Designing a minibinder against hydrogenase 3 maturation protease

The target is hydrogenase 3 maturation protease: MPDFTSRYALLCVGNSMMGDDGAGPRLAELCAEQPLAGWTVVDGGAAPENDIGFLRELQPQHLVIVDATDMGLAPGEMRIIDEKDIGEMFMMTTHNLPLTYLMQQLREDIPQITFVGIQPDVVAFYYPMSAVVEQAVCCIHQRLPDLEIGLGIALFQAESG

The starting design is a 63-residue minibinder: PPIPGLTPISEHRVDGVIIFIYKKKSGSRLALAYDEEHLEDGPLELTEEEYKKYHEVVKEALQ

Structure prediction before any mutation:
């Protein structure tokens, strides 16, 4: 077991070449520019399954996963998505591996996992990130140091219709 | 290809690639590129030059 000092880990998921699907990677960039004390930040890109082994070895007390996620909301909206709802959202992501598989592989080694979804507007080839999604990313970056108090992000409610 | 929860808007063909543009229930738009002859293989992995090329093909449809 490596002896890591980081209590928290952030896994940033998404494709920076696909417009708003670049939300996760953008957050990783912000964290590289303005680091978060006590956090290990992983830019998982479009293939976050490649980081499972590292995250298991790191054994953070709390893992936060950030990904652009179609929740049926206005662009830029953010929600914490309960583990029970993640399976239903698998088909709405752009990466190759289901988030439920990630959760299964990490649950035994990480006591708390929080998934934050950001509602995208356009996920398309080489499209710029929308201003509202960029603002959501900046907001998450500012709130992560306060994780123990709360992120100030509403829970996703799967039945909105 | 049909994807649950997504409404197809348009198709674009370039160099053996077919690009589908979808609209989600939220109004959000999604573009995916496939090998025209092998849709079952899922969306293609693209180079940066291909991302730029396909952006030019679809940008009017996405505005």
């Amino acid at each position: 077991m490596p002896d890591f000092t980081s209590r928290y880990a952030l896994l940033c998921v998404g494709n920076s070449m696909m417009g708003d699907d670049g939300a996760g990677p953008r957050l990783a960039e912000l964290c590289a520019e303005q680091p978060l004390a006590g956090w290990t930040v992983v830019d998982g890109g479009a293939a976050p399954e490649n980081d499972i082994g590292f995250l298991r070895e790191l054994q953070p007390q709390h893992l936060v996963i950030v990904d652009a996620t179609d929740m049926g909301l206005a662009p830029g909206e953010m929600r914490i998505i309960d583990e029970k709802d993640i399976g239903e959202m698998f088909m709405m992501t752009t990466h190759n591996l289901p988030l439920t598989y990630l959760m299964q592989q990490l649950r035994e080694d990480i006591p708390q996992i929080t998934f934050v979804g950001i509602q995208p507007d356009v996920v398309a080839f080489y499209y710029p990130m929308s201003a509202v999604v960029e603002q959501a990313v900046c907001c998450i970056h500012q709130r992560l140091p306060d994780l123990e108090i709360g992120l100030g992000i509403a829970l996703f409610q799967a039945e909105s219709g | 290809p049909p994807i649950p929860g997504l409404t197809p808007i348009s198709e674009h063909r370039v160099d053996g690639v077919i690009i589908f543009i979808y609209k989600k229930k939220s109004g959000s738009r999604l573009a995916l590129a496939y090998d025209e002859e092998h849709l079952e293989d899922g969306p293609l992995e693209l180079t940066e030059e291909e991302y730029k090329k396909y952006h030019e093909v679809v940008k009017e449809a996405l505005q």

Every structure and every change in binding described here comes from a computational prediction, not from an experiment.

The first round pairs L32I, in the binder's third strand, with L46V, in a loop. The variant is a far poorer predicted binder than the starting design, which remains the working design. Originally, L46 rests against the target's F125 and L32 just grazes it. The variant cannot be placed on the target with confidence, so its contacts are unknown. Both new side chains branch close to the backbone, which may fit badly here, but neither can be blamed individually.

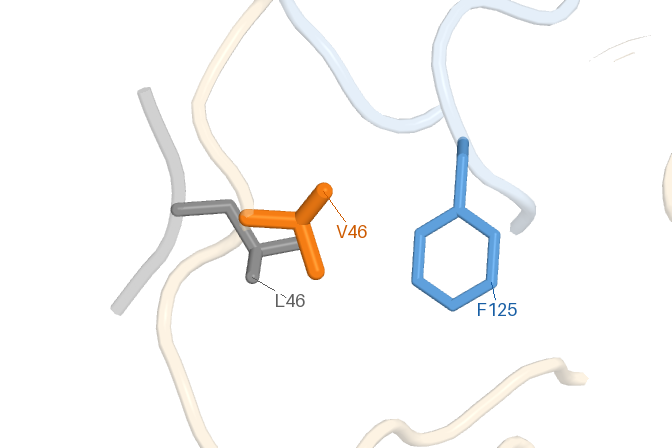
L46V beside the target's F125, with the variant laid onto the earlier pose, the old side chain in gray, the new one in orange and target residues in blue. Each close-up shows one of several predicted models, with close polar atoms joined by dashes; the text follows the consensus of the predictions, so the two can differ.

Next comes S26L, in the loop before the binder's third strand. It outperforms the starting design in silico and becomes the working design. Serine hydrogen-bonds to the target's D70 and Q119 and touches G72, whereas leucine lies against G72 and L73. The binder also loses S28's hydrogen bond to Q119 and R29's salt bridge to D121. In this setting, the added nonpolar contact seems to make up for those polar losses.

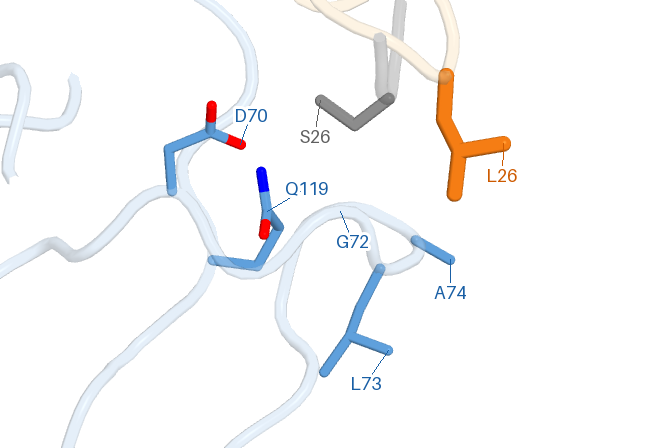
S26L with the target's D70, G72, L73, A74 and Q119.

K24L, in the second strand, is predicted to bind more tightly and is carried forward. Lysine sits against the target's D70, while leucine only brushes D70 and M92. Nearby, the binder's L26 picks up the target's A74, and S28 recovers its hydrogen bond to Q119. Since leucine itself touches so little, the benefit may come from how the adjoining loop settles.

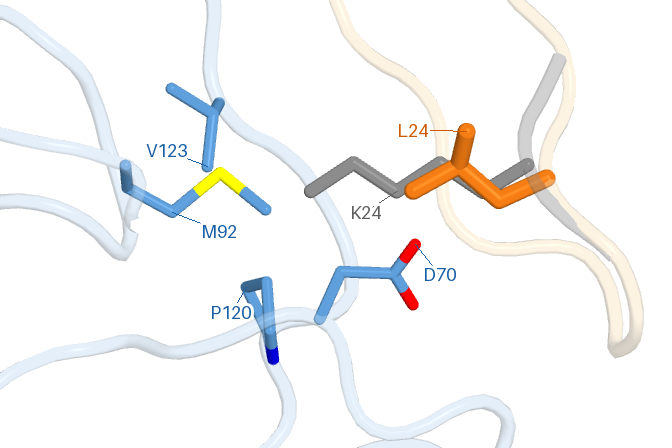
K24L with the target's D70, M92, P120 and V123.

With V58I, in the binder's helix, predicted binding is essentially unchanged, so valine stays. Both side chains lean on the target's F125, and isoleucine's extra carbon finds no new partner.

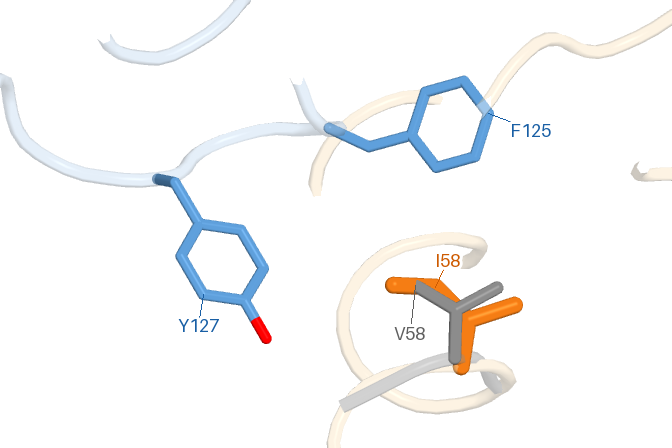
V58I with the target's F125 and Y127.

The next round combines L26S with S28G, at the start of the third strand. The pair gives a better predicted binder, which takes over as the working design. Position 26 trades leucine's contacts with the target's L73 and A74 for contact with G72 and a hydrogen bond to Q119. Glycine gives up S28's hydrogen bonds to Q119 and the P120 backbone, and barely reaches D121. Meanwhile, the binder's K25 moves against the target's D70 and bonds to it through its own backbone.

Glycine's flexibility may let the loop sit differently, so the preferred residue at 26 could depend on its neighbors. This round alone cannot divide the credit.

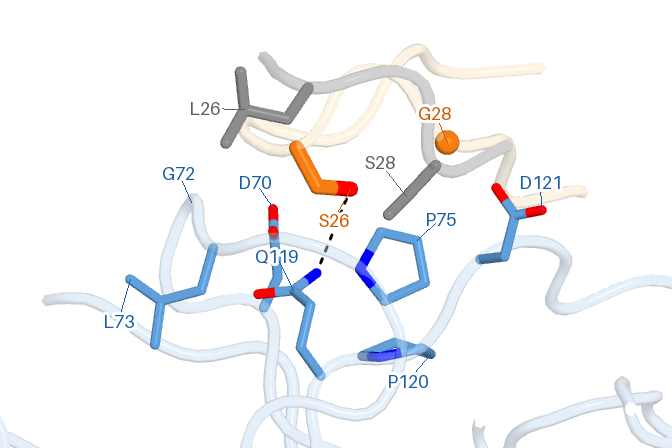
L26S and S28G with target residues including D70, G72, L73, Q119, P120 and D121.

S26D underperforms the working design in silico and is dropped. Aspartate leaves serine's partners, the target's G72 and Q119, to touch L73 and A74 and hydrogen-bond to the A74 backbone. The binder's K25 shifts toward G72 and loses its hold on D70. A negative charge may be unwelcome near the target's acidic D70, and the new bond apparently does not repay the losses.

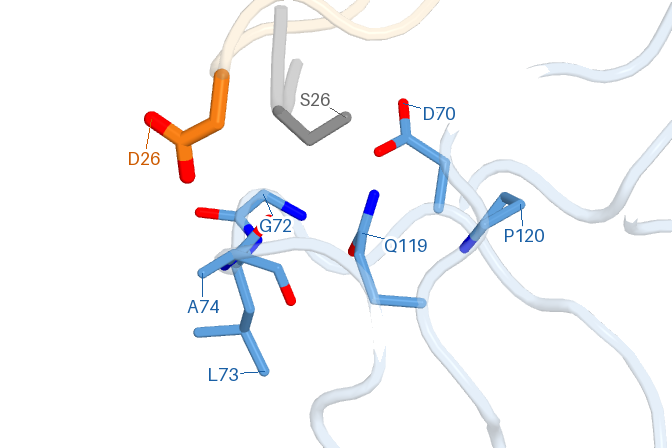
S26D with the target's D70, G72, L73, A74, Q119 and P120.

Two third-strand substitutions, R29Y and L32T, together leave predicted binding about where it was, and neither is kept. Tyrosine preserves arginine's backbone hydrogen bonds to the target's D121 and V123, which need no particular side chain. Threonine, like leucine, only skims the target's F125. Along the binder's helix, V58 gains contact with Y127, while E48, H55 and L62 lose touch with M17, F125 and Y127, respectively.

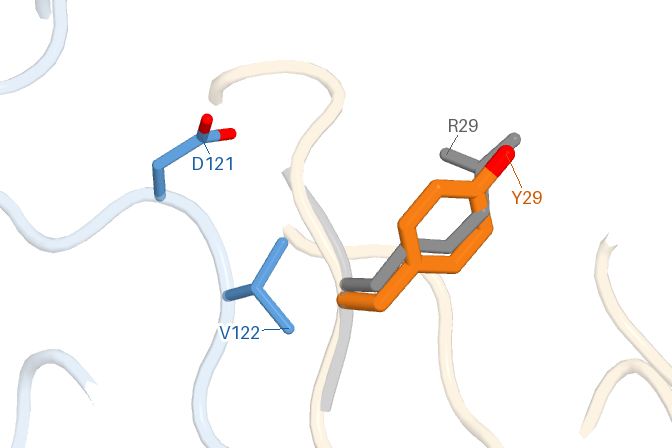
R29Y with the target's D121 and V122.

E45V, in the loop before the helix, makes no appreciable difference in silico and is set aside. Neither glutamate nor valine has a lasting contact with the target, so removing the charge alters little at the interface.

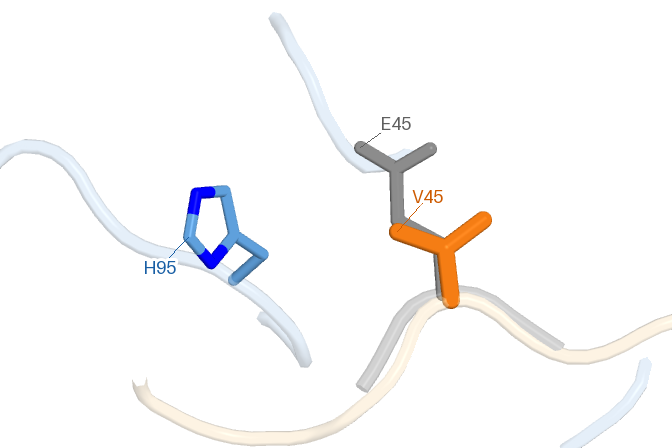
E45V with the target's H95.

Trying E45H at the same spot yields a predicted binder on a par with the working design, and glutamate stays. Histidine also fails to engage the target consistently, suggesting a position that accepts varied chemistry.

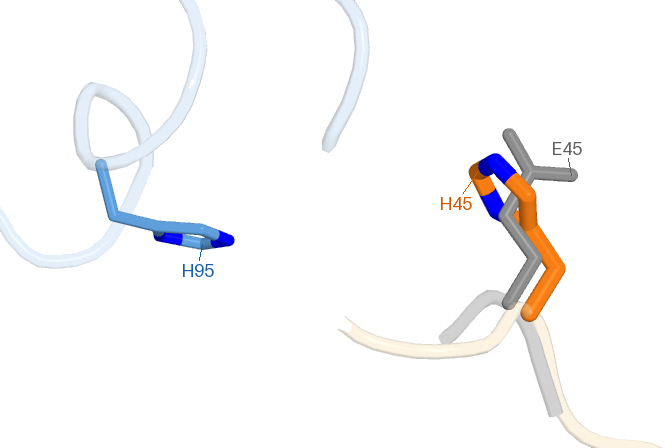
E45H with the target's H95.

E48V, early in the helix, is predicted to bind about as tightly as the working design and is not adopted. Valine touches the target's M17 just as glutamate does. That contact probably relies on the side chain's carbons more than on its charge.

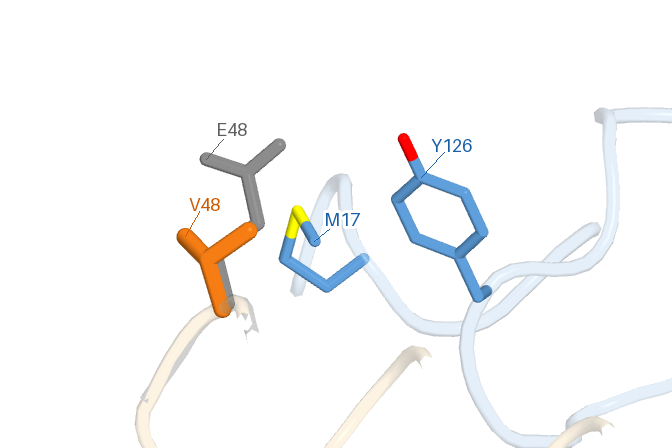
E48V with the target's M17 and Y126.

A33F in the third strand arrives with E45T in the loop. This variant is predicted to bind far more weakly and is discarded. Phenylalanine still meets the target's F125, as alanine does, and threonine now grazes it. But the binder's I19 and A31 lose F125, E48 leaves M17, and the backbones of L46 and E48 bond to Y126 instead. Given the earlier tolerance at 45, crowding by the new ring is the likelier cause, although A33F is never tried alone.

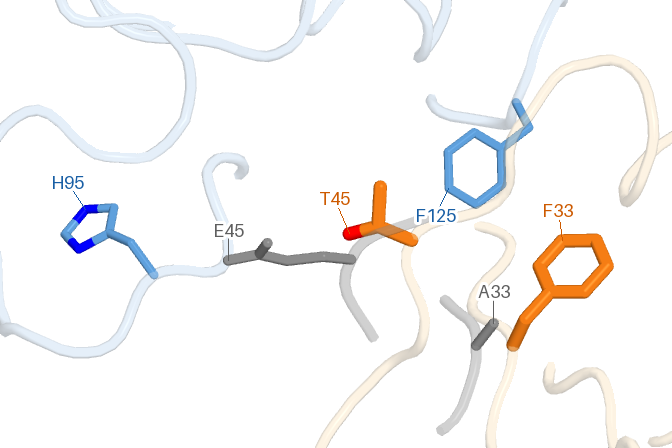
A33F and E45T with the target's H95 and F125.

Y51S and H55M, a turn apart on the helix, make a poorer predicted binder, so the working design stands. Tyrosine hydrogen-bonds to the target's N15 and spans M17, M18, F125 and Y126; serine reaches only the last two. Methionine keeps histidine's contacts with F125, Y126 and Y127 but loses its hydrogen bond to the F125 backbone. The binder's A33 also parts from F125, while L62 gains A124. Lost reach and lost hydrogen bonds could both contribute.

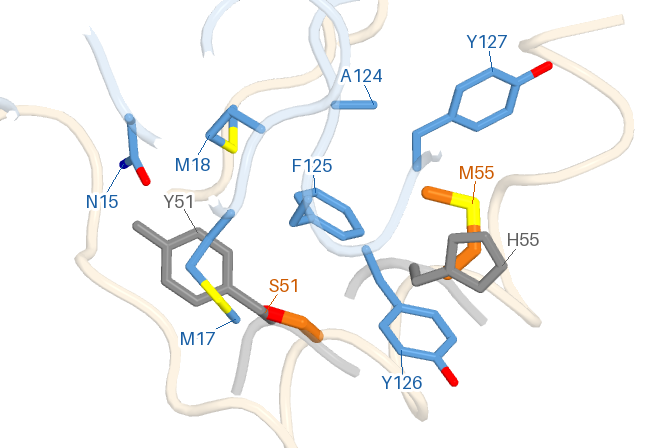
Y51S and H55M with target residues including N15, M17, M18, F125, Y126 and Y127.

R29Y returns, this time with H12F in the first strand. The combination underperforms by a wide margin in silico and goes no further. The binder sits differently on the target: Y29 loses the backbone bonds to D121 and V123, merely brushing V123, and S26 leaves G72. Position 12 has no persistent target contact in either form. R29Y is tolerated alongside L32T, so H12F or this particular pairing may be responsible, but the contacts do not show how.

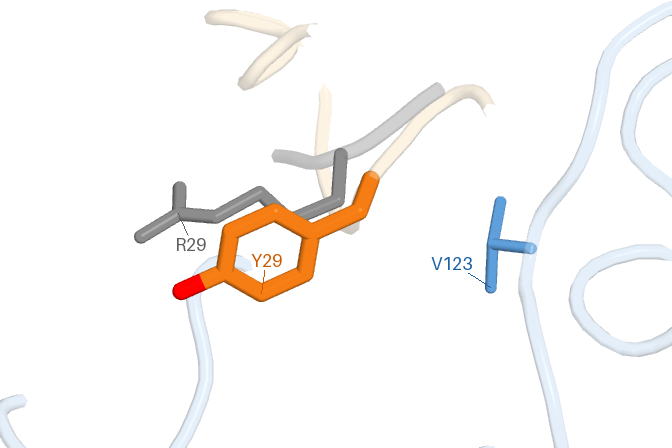
R29Y with the target's V123, with the old binder laid onto the new pose.

A31L, in the third strand, is a much poorer predicted binder and is not retained. Leucine keeps alanine's backbone bond to the target's V123 and its contact with A124, but loses F125. The binder's Y51 lets go of N15 and M17, E48 moves from M17 to Y126, and L62 picks up V122. The larger side chain seems to disturb the fit around F125, with effects that spread to the helix.

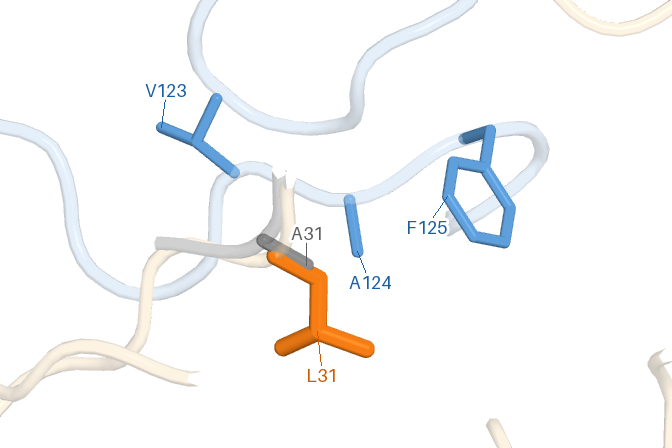
A31L with the target's V123, A124 and F125.

With H55W in the helix, the binder is predicted to bind more weakly, so histidine stays. Tryptophan touches the same target residues, F125, Y126 and Y127, without histidine's hydrogen bond to the F125 backbone. The binder's E48 also loses M17, while L62 gains A124. Methionine misses that same bond, suggesting that a well-placed polar group matters more here than added surface.

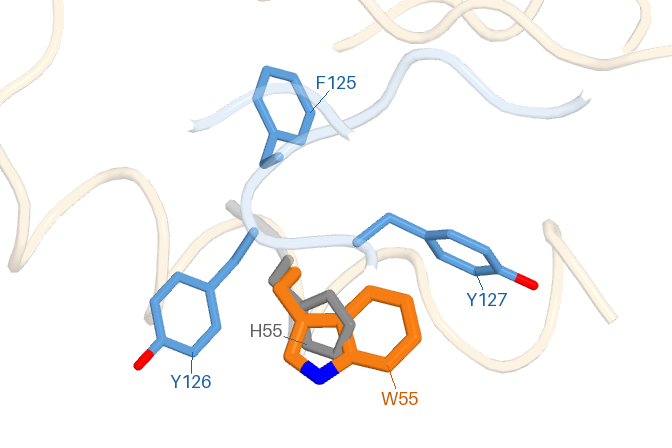
H55W with the target's F125, Y126 and Y127.

The following round joins G28S in the third strand with L46I in the loop before the helix. It heavily underperforms in silico, and both substitutions are dropped. Where glycine only skims the target's D121, serine hydrogen-bonds to Q119 and the P120 backbone. Isoleucine keeps leucine's contact with F125 and adds Y126, including a backbone bond. The binder's R29 regains its salt bridge to D121 and S26 bonds to D70, but K25 loses D70 and S26 loses its close fit against Q119.

Extra polar contacts evidently do not guarantee a better prediction. The rearranged loop could be costly, as could another side chain branched near the backbone at 46, and the two effects cannot be separated.

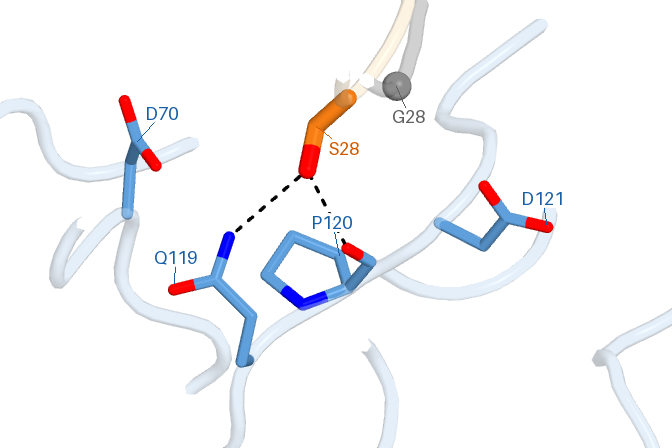
G28S with the target's D70, Q119, P120 and D121.

Y54I, in the helix, is predicted to bind much more weakly, and tyrosine is kept. Tyrosine lies against the target's F125, whereas isoleucine makes no stable contact with the target. The binder's I19, A31 and A33 all lose F125 too, while E48 gains Y126. The aromatic ring appears to help hold together the pocket that receives F125.

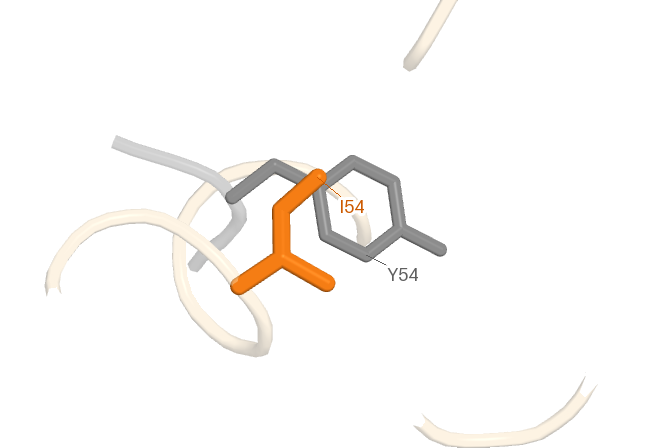
Y54I with the old binder laid onto the new pose and no target residue close enough to be drawn.

The best design overall comes from the L26S and S28G round. With position 26 back to serine, it differs from the start only by K24L and S28G, yet it is a far better predicted binder, with a confidently modelled interface.

Its sequence is: PPIPGLTPISEHRVDGVIIFIYKLKSGGRLALAYDEEHLEDGPLELTEEEYKKYHEVVKEALQ

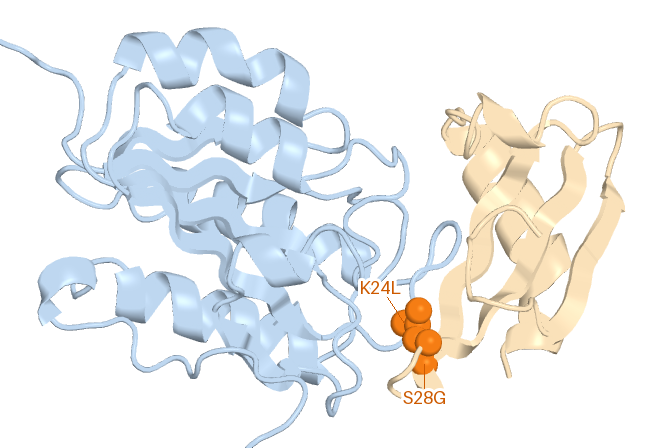
The final complex, with the target in pale blue, the binder in pale orange and the positions that differ from the start shown as orange spheres.

Above all, the predictions favor a snug pocket for the target's F125, lined by the binder's I19, A31, A33, L46, Y54, H55 and V58. They favor a small alanine at 31 and an aromatic tyrosine at 54. Alanine at 33 and leucine at 46 also look safest, though their replacements are only tried in pairs. Next to the pocket, the binder's third strand pairs with the target's D121 and V123 through the backbone at positions 29 and 31.

On the helix, the predictions favor side chains that combine a ring with a hydrogen bond. The binder's Y51 reaches the target's N15, M17 and M18, while H55 bonds to the F125 backbone and touches Y126 and Y127. Near the target's D70 and Q119, the preferred combination is leucine at 24, a small neutral serine at 26 and glycine at 28, with the binder's K25 backbone bonded to D70.

Positions 45, 48 and 58 accept the single substitutions tried without any predicted gain. The changes to avoid, by these predictions, are extra bulk at 31 and probably 33, loss of the ring at 54, loss of the hydrogen bond at 55, a negative charge at 26, and anything that disrupts the strand pairing.